# Substitutions in a nanobody against ribosomal protein uL13

How does a binder grip a surface where lysines and arginines are mixed with aromatic and aliphatic side chains? That was the problem posed by this largely helix-and-strand site on large ribosomal subunit protein uL13, from the Microgenomates group. Positive groups can pair with acids, but nonpolar surface also needs a fitting partner.

Target sequence: MITKLSDIKHDKHTLDAKDVVLGRLATRAATLLVGKSKPYFTRHLDCGDFVTVSSAAGVKITGNKEAKKTYTRYSGYPGGLKKTTLKTLKASNPTKVIYNAISGMLPDNKLKKFWLARLKIEN

Starting nanobody (VHH): QVQLQESGGGLVQAGSSLRLACAATGSTDSIRLMGWYRQAPGKQRGMVAIIVNGIYIDYADSVKGRFTISRDNAKNTVYLQMNSLKPEDTATYYCHALAIYEYGRTAEDYHYWGQGTQVTVSS

The two are predicted to dock like this:
Amino acid sequence: MITKLSDIKHDKHTLDAKDVVLGRLATRAATLLVGKSKPYFTRHLDCGDFVTVSSAAGVKITGNKEAKKTYTRYSGYPGGLKKTTLKTLKASNPTKVIYNAISGMLPDNKLKKFWLARLKIEN
Amino acid sequence: QVQLQESGGGLVQAGSSLRLACAATGSTDSIRLMGWYRQAPGKQRGMVAIIVNGIYIDYADSVKGRFTISRDNAKNTVYLQMNSLKPEDTATYYCHALAIYEYGRTAEDYHYWGQGTQVTVSS
Repeated sequence: MITKLSDIKHDKHTLDAKDVVLGRLATRAATLLVGKSKPYFTRHLDCGDFVTVSSAAGVKITGNKEAKKTYTRYSGYPGGLKKTTLKTLKASNPTKVIYNAISGMLPDNKLKKFWLARLKIEN
Repeated sequence: QVQLQESGGGLVQAGSSLRLACAATGSTDSIRLMGWYRQAPGKQRGMVAIIVNGIYIDYADSVKGRFTISRDNAKNTVYLQMNSLKPEDTATYYCHALAIYEYGRTAEDYHYWGQGTQVTVSS
């Protein structure tokens, strides 16, 4: 069966981050954003769903690598390069921690921007 | 409904800088992605820079290291800082926004475009 654009439905999902390990949360969200579980899934069409992650501050970080992992970001201005640890970033901006984890699990293709646009993360 | 207004275009010499601005009005809380596209005569419109949810940023390879996208959430305005301009950067630059409207269990995405601002880079 060839998937047509009219066959694609973009459903909504809410995932509670409270007491959930970051990697497990990110894997579940990425699966939903890509739409891999759908019977009509095809790699070249955007089959993904909307995902809302709630209670972002409650997410759990496990393993030494997760606690020591550093992040580099640009603030959008010259000289805006910054590094921070995963634990430090979680304390100040848990939404970004979850966003980065999910983004890292998504394939780097032309659909990634649309998948990420459907991702909403709330505290 | 979202309305986009570009500004900051003009005629400059190679090596100069320009800063484009795009102000969004209307249903701006629904905007999940903003970005800049450009179109030279006889060419297809192409992505220059995008910012998704204020976190994920991507650039066309031809502008990396020279252009910087940023967003001022308080003003609902996205900026494109264009440094080290080259004649091949000459184009009409369009602001783009992707808005997502939620309706119960579903959502719809809408694309909005500005009128365009001309950037001309002379040798």

Numbering runs sequentially along each chain rather than following an antibody scheme. All structures and outcomes here were computed, with each design judged at its modelled interface, and none was measured. Each variant was built on and compared with the parent, the best design up to that point.

## D109E

Binder D109, in CDR3, formed a salt bridge with target R118. D109E was predicted to bind better and became the parent. Glutamate kept the bridge and also reached target F50, so its extra methylene probably added packing without sacrificing the charge pair.

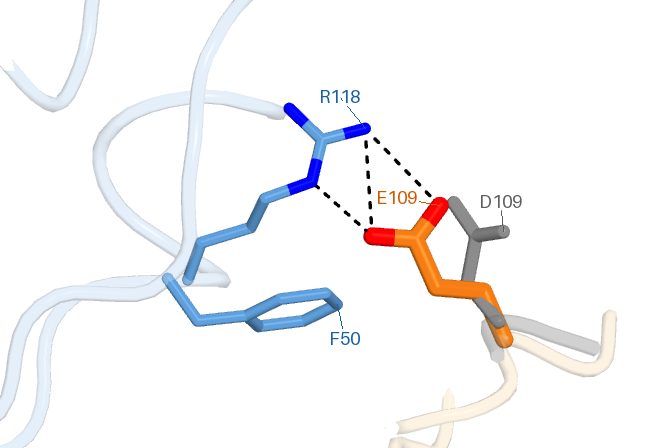
D109E beside target F50 and R118, with the old side chain gray, the new one orange and target residues blue. Each close-up shows one of several predicted models, with close polar atoms joined by dashes; some don't hold up in repeat predictions, and the text doesn't count them.

## R105Y

CDR3 residue R105 only grazed target K12. R105Y scored about level with the parent and was dropped. Tyrosine was just as peripheral, suggesting that this side chain contributed little.

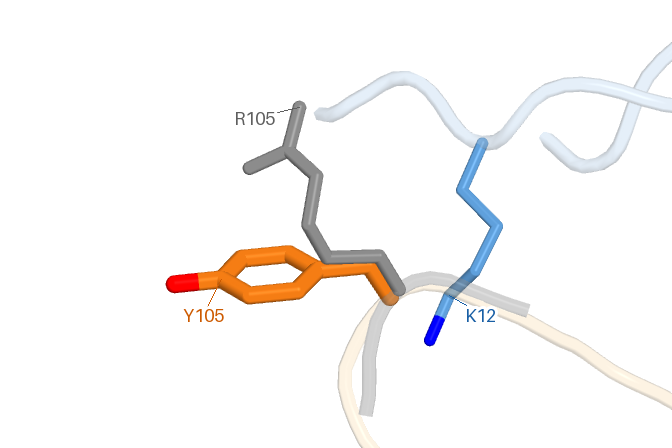
R105Y beside target K12.

## R32W and E102K

In CDR1, R32 lay against target A117 and hydrogen-bonded to its backbone, though near the like charge of target K120. In CDR3, E102 bridged target K12 and K120. The double substitution was predicted to bind far worse, and no reliable pose emerged. Placing lysine between lysines could be repulsive, and tryptophan could clash, but the effects were not separated.

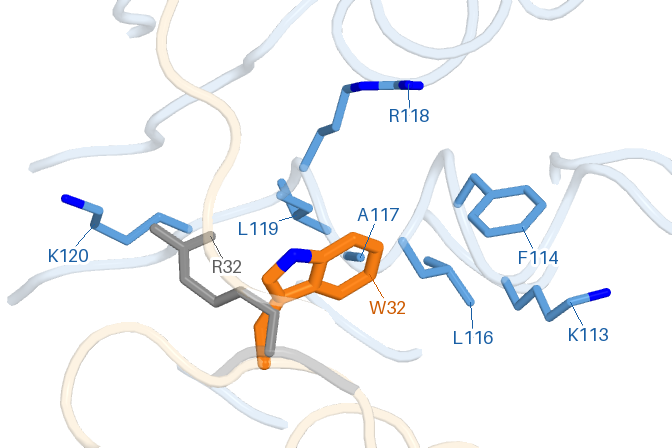
R32W laid onto the parent's pose, with target K113, F114 and L116 through K120.

## I50E and I100E

I50 in CDR2 rested on target K113, and I100 in CDR3 on target F50 and R118. This variant underperformed badly in silico and could not be placed with confidence. Acids might seem suited to basic neighbours, but these isoleucines probably met the hydrocarbon parts of those side chains, where burying charge is costly.

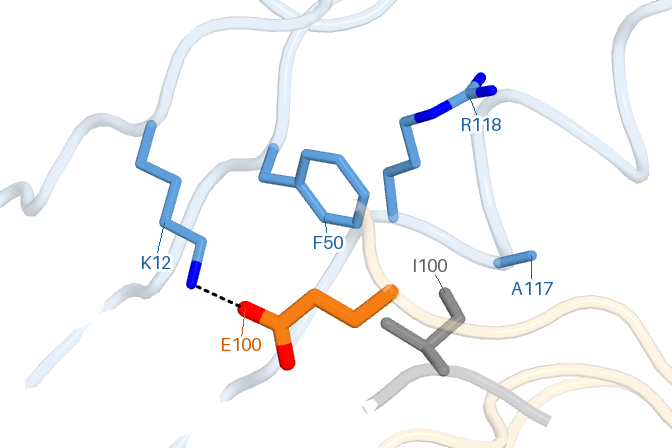
I100E with target K12, F50, A117 and R118.

## A107D

A107 in CDR3 contacted target F50. A107D left predicted binding about unchanged and was not kept. Aspartate touched both F50 and K12 and formed a salt bridge with the lysine, while binder E102 lost its own bridge to K12. One charge pair apparently just replaced another.

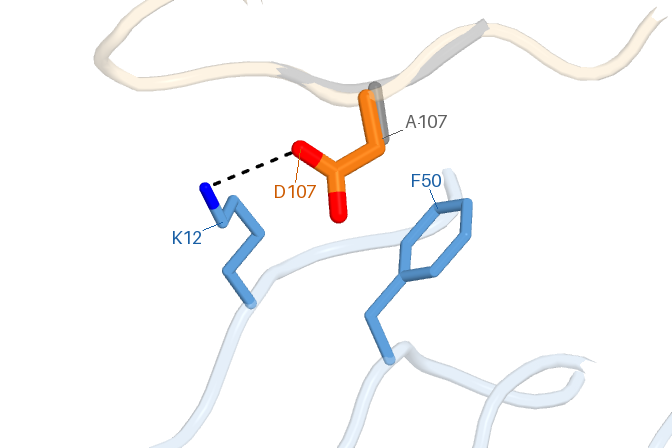
A107D beside target K12 and F50.

## G54N and G104A

G54 in CDR2 had no steady target contact, while the backbone of CDR3 residue G104 hydrogen-bonded to target K12. The pair outperformed the parent in silico, and both were carried forward. N54 still made no steady contact, A104 only brushed K12, and the backbone bond now came from binder Y103. Replacing glycines may have stiffened the loops, but neither substitution could be credited alone.

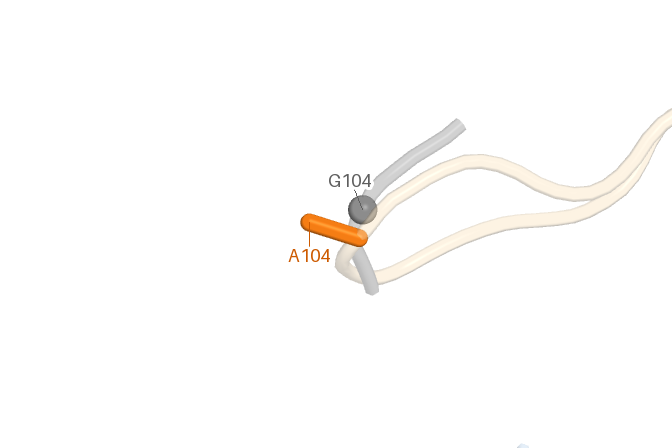
G104A, with no target residue close enough to draw.

## Y103R

Y103 in CDR3 held target K12 through its backbone. Y103R scored about the same, so tyrosine stayed. Arginine preserved the hydrogen bond, as expected for a main-chain interaction.

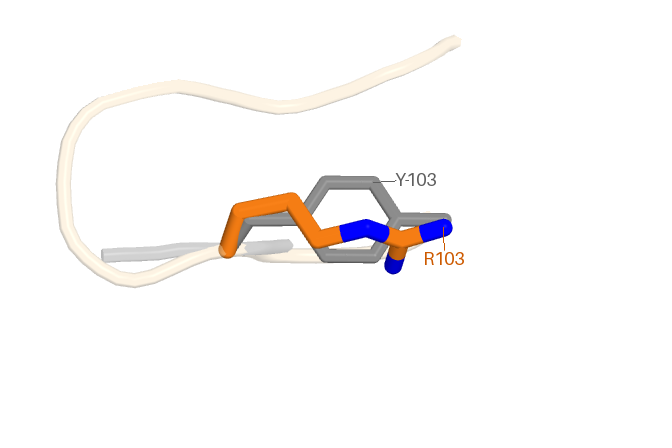
Y103R, with no target residue within drawing range.

## R32L and T106V

Binder R32 still bonded to the backbone of target A117, near K120, while T106 in CDR3 skimmed target K12. These substitutions were predicted to impair binding severely, leaving no dependable pose. Leucine, like tryptophan earlier, could not reproduce arginine's hydrogen bonding. That may have outweighed any relief of repulsion, although T106V could also have contributed.

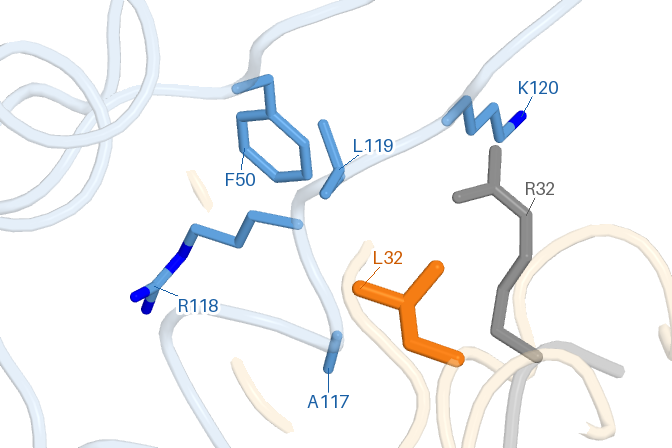
R32L with target F50, A117, R118, L119 and K120.

## Y56L and I100L

Y56 in CDR2 leaned on target K112 and L116, and binder I100 on target F50, A117 and R118. The variant scored far below the parent, with no trustworthy placement. Both replacements were hydrophobic, so shape may have mattered at one or both positions.

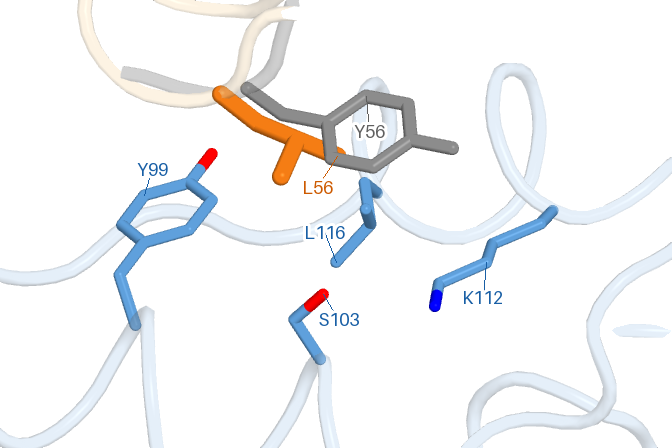
Y56L with target Y99, S103, K112 and L116.

## I100V and E109D

Binder I100 covered target F50, A117 and R118, while E109 touched F50 and bridged R118. Shortening both was predicted to bind worse. V100 retained only F50, and D109 kept the bridge but lost F50. The reversion undid an earlier gain, so valine's share of the loss was unclear.

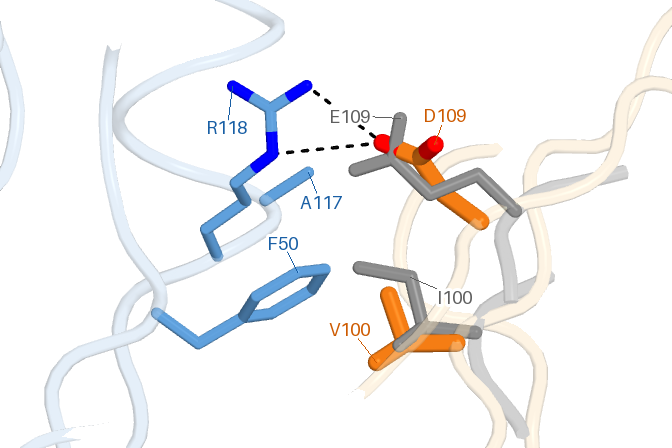
I100V and E109D with target F50, A117 and R118.

## A104P

Binder A104 made only glancing contact with target K12. A104P made little difference in silico and was set aside. Proline was similarly marginal, and the loop apparently tolerated its constrained backbone.

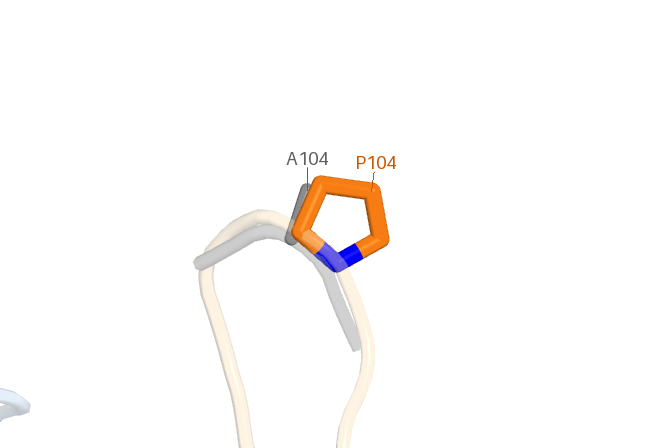
A104P, with no target residue near enough to show.

## N53T and Y56D

N53 in CDR2 nestled against target Y99 and hydrogen-bonded to it and to the backbone of target L116 and L119. Binder Y56 lay across target K112 and L116. The variant was predicted to bind far worse and had no credible pose. Swapping a broad ring for a small acid plausibly cost packing, though threonine may have disturbed its neighbours too.

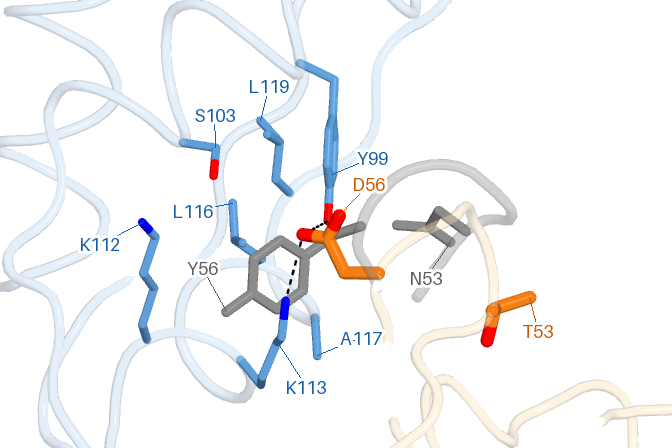
Y56D and N53T with target Y99, S103, K112, K113, L116, A117 and L119.

## E102Q

Binder E102 paired with target K12 and K120. E102Q underperformed the parent in silico. Glutamine lost those salt bridges and barely reached target K12, F50 and T52. Because the two side chains are nearly the same size, the loss pointed to the negative charge.

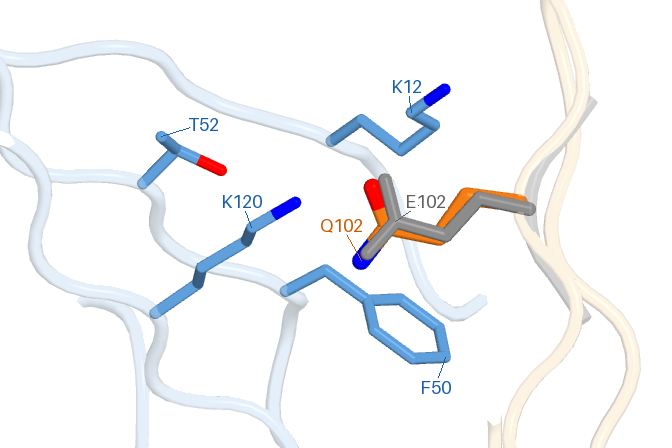
E102Q with target K12, F50, T52 and K120.

## A104V

Binder A104 sat at the fringe of target K12. A104V scored on a par with the parent and was not adopted. Valine made the same faint contact as alanine and proline, suggesting there was little here to pack against.

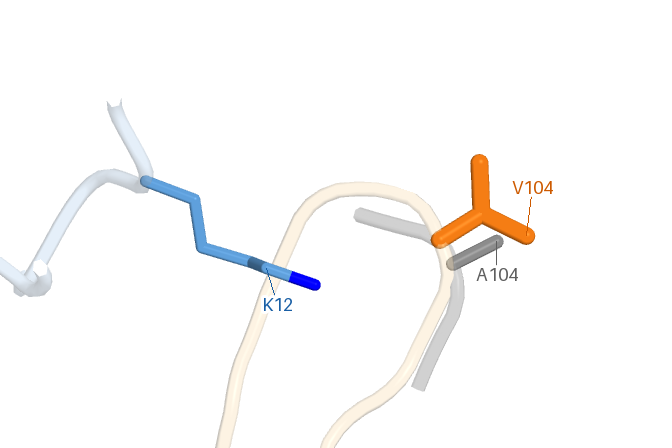
A104V beside target K12.

## Y56L and E102Q

Binder Y56 contacted target K112 and L116, and E102 bridged target K12 and K120. Changing both was predicted to impair binding greatly, and the pose became uncertain. E102Q alone had done less damage, which implicated the loss of tyrosine as an added cost.

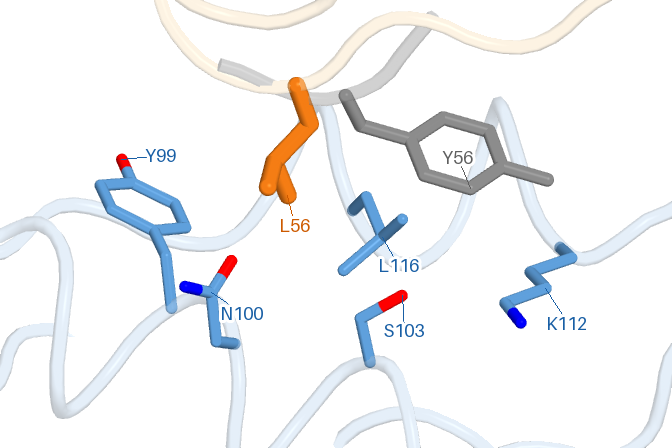
Y56L with target Y99, N100, S103, K112 and L116.

## N53S and A107D

Binder N53 hydrogen-bonded to target Y99 and the backbone of L116 and L119, while binder A107 touched target F50. The combination was predicted to improve binding and became the parent.

S53 gave up those hydrogen bonds but stayed against Y99, and binder V52 gained a backbone bond to Y99. D107 touched F50 and again took over the K12 bridge from E102. The smaller serine may have let CDR2 settle differently. However, A107D had been neutral only on an earlier parent, so the gain could not be assigned to serine alone.

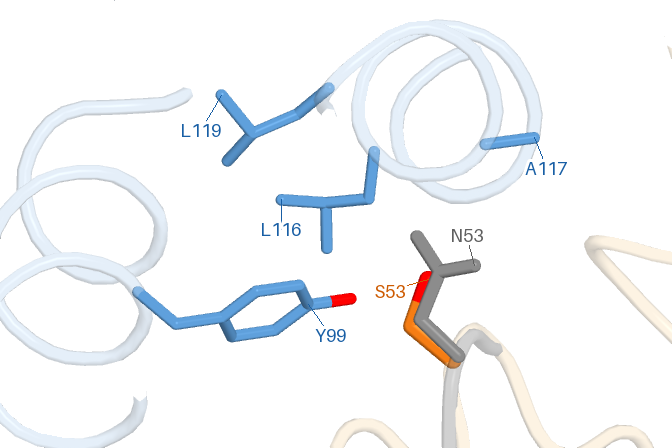
N53S with target Y99, L116, A117 and L119.

## Y56M

Binder Y56 now spanned target Y99, K112 and L116. Y56M scored far below the parent and was discarded. Methionine kept L116 and touched target K113, but lost Y99 and K112. This lone substitution suggested that a flexible chain could not replace the flat ring, consistent with the leucine and aspartate variants.

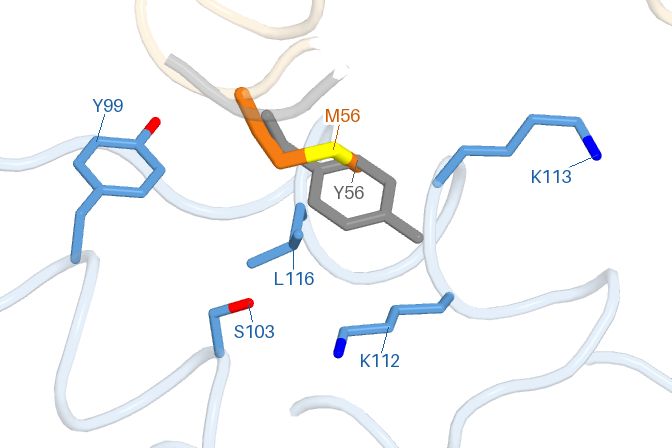
Y56M with target Y99, S103, K112, K113 and L116.

## The resulting design

The best design carried N53S, G54N, G104A, A107D and D109E. It was predicted to bind far better than the start, with moderate confidence in its modelled interface.

Final sequence: QVQLQESGGGLVQAGSSLRLACAATGSTDSIRLMGWYRQAPGKQRGMVAIIVSNIYIDYADSVKGRFTISRDNAKNTVYLQMNSLKPEDTATYYCHALAIYEYARTDEEYHYWGQGTQVTVSS

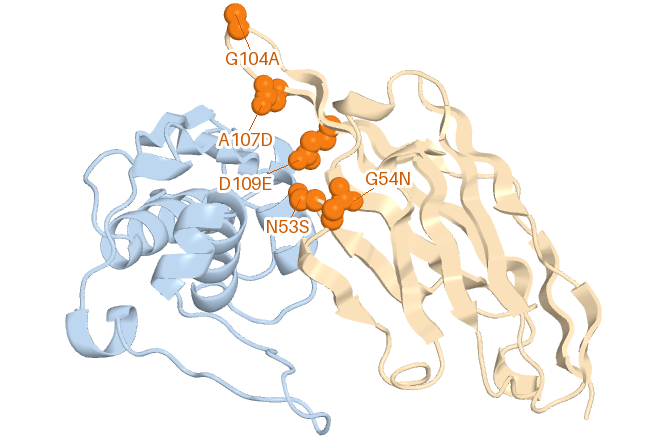
The final complex, with the target pale blue, the binder pale orange and side chains that differ from the start as orange spheres.

## What this target wants

The predictions favored acids in CDR3 facing the target's basic residues: E102 for K120, and E109 for R118, where glutamate also reached F50. D107 could cover K12, although it brought no gain alone.

They also favored well-fitted packing, most clearly binder Y56 across target Y99, K112 and L116. Binder I100 against F50 and R118, I50 against K113 and R32 at the A117 backbone looked worth keeping, though each was changed only in pairs. Serine at binder position 53 was favored alongside D107.

Binder positions 103 to 105 tolerated the single substitutions tried, with no predicted gain. The changes to avoid were removing the ring at 56, neutralizing or reversing the charge at 102, and probably putting acids in place of the packing isoleucines.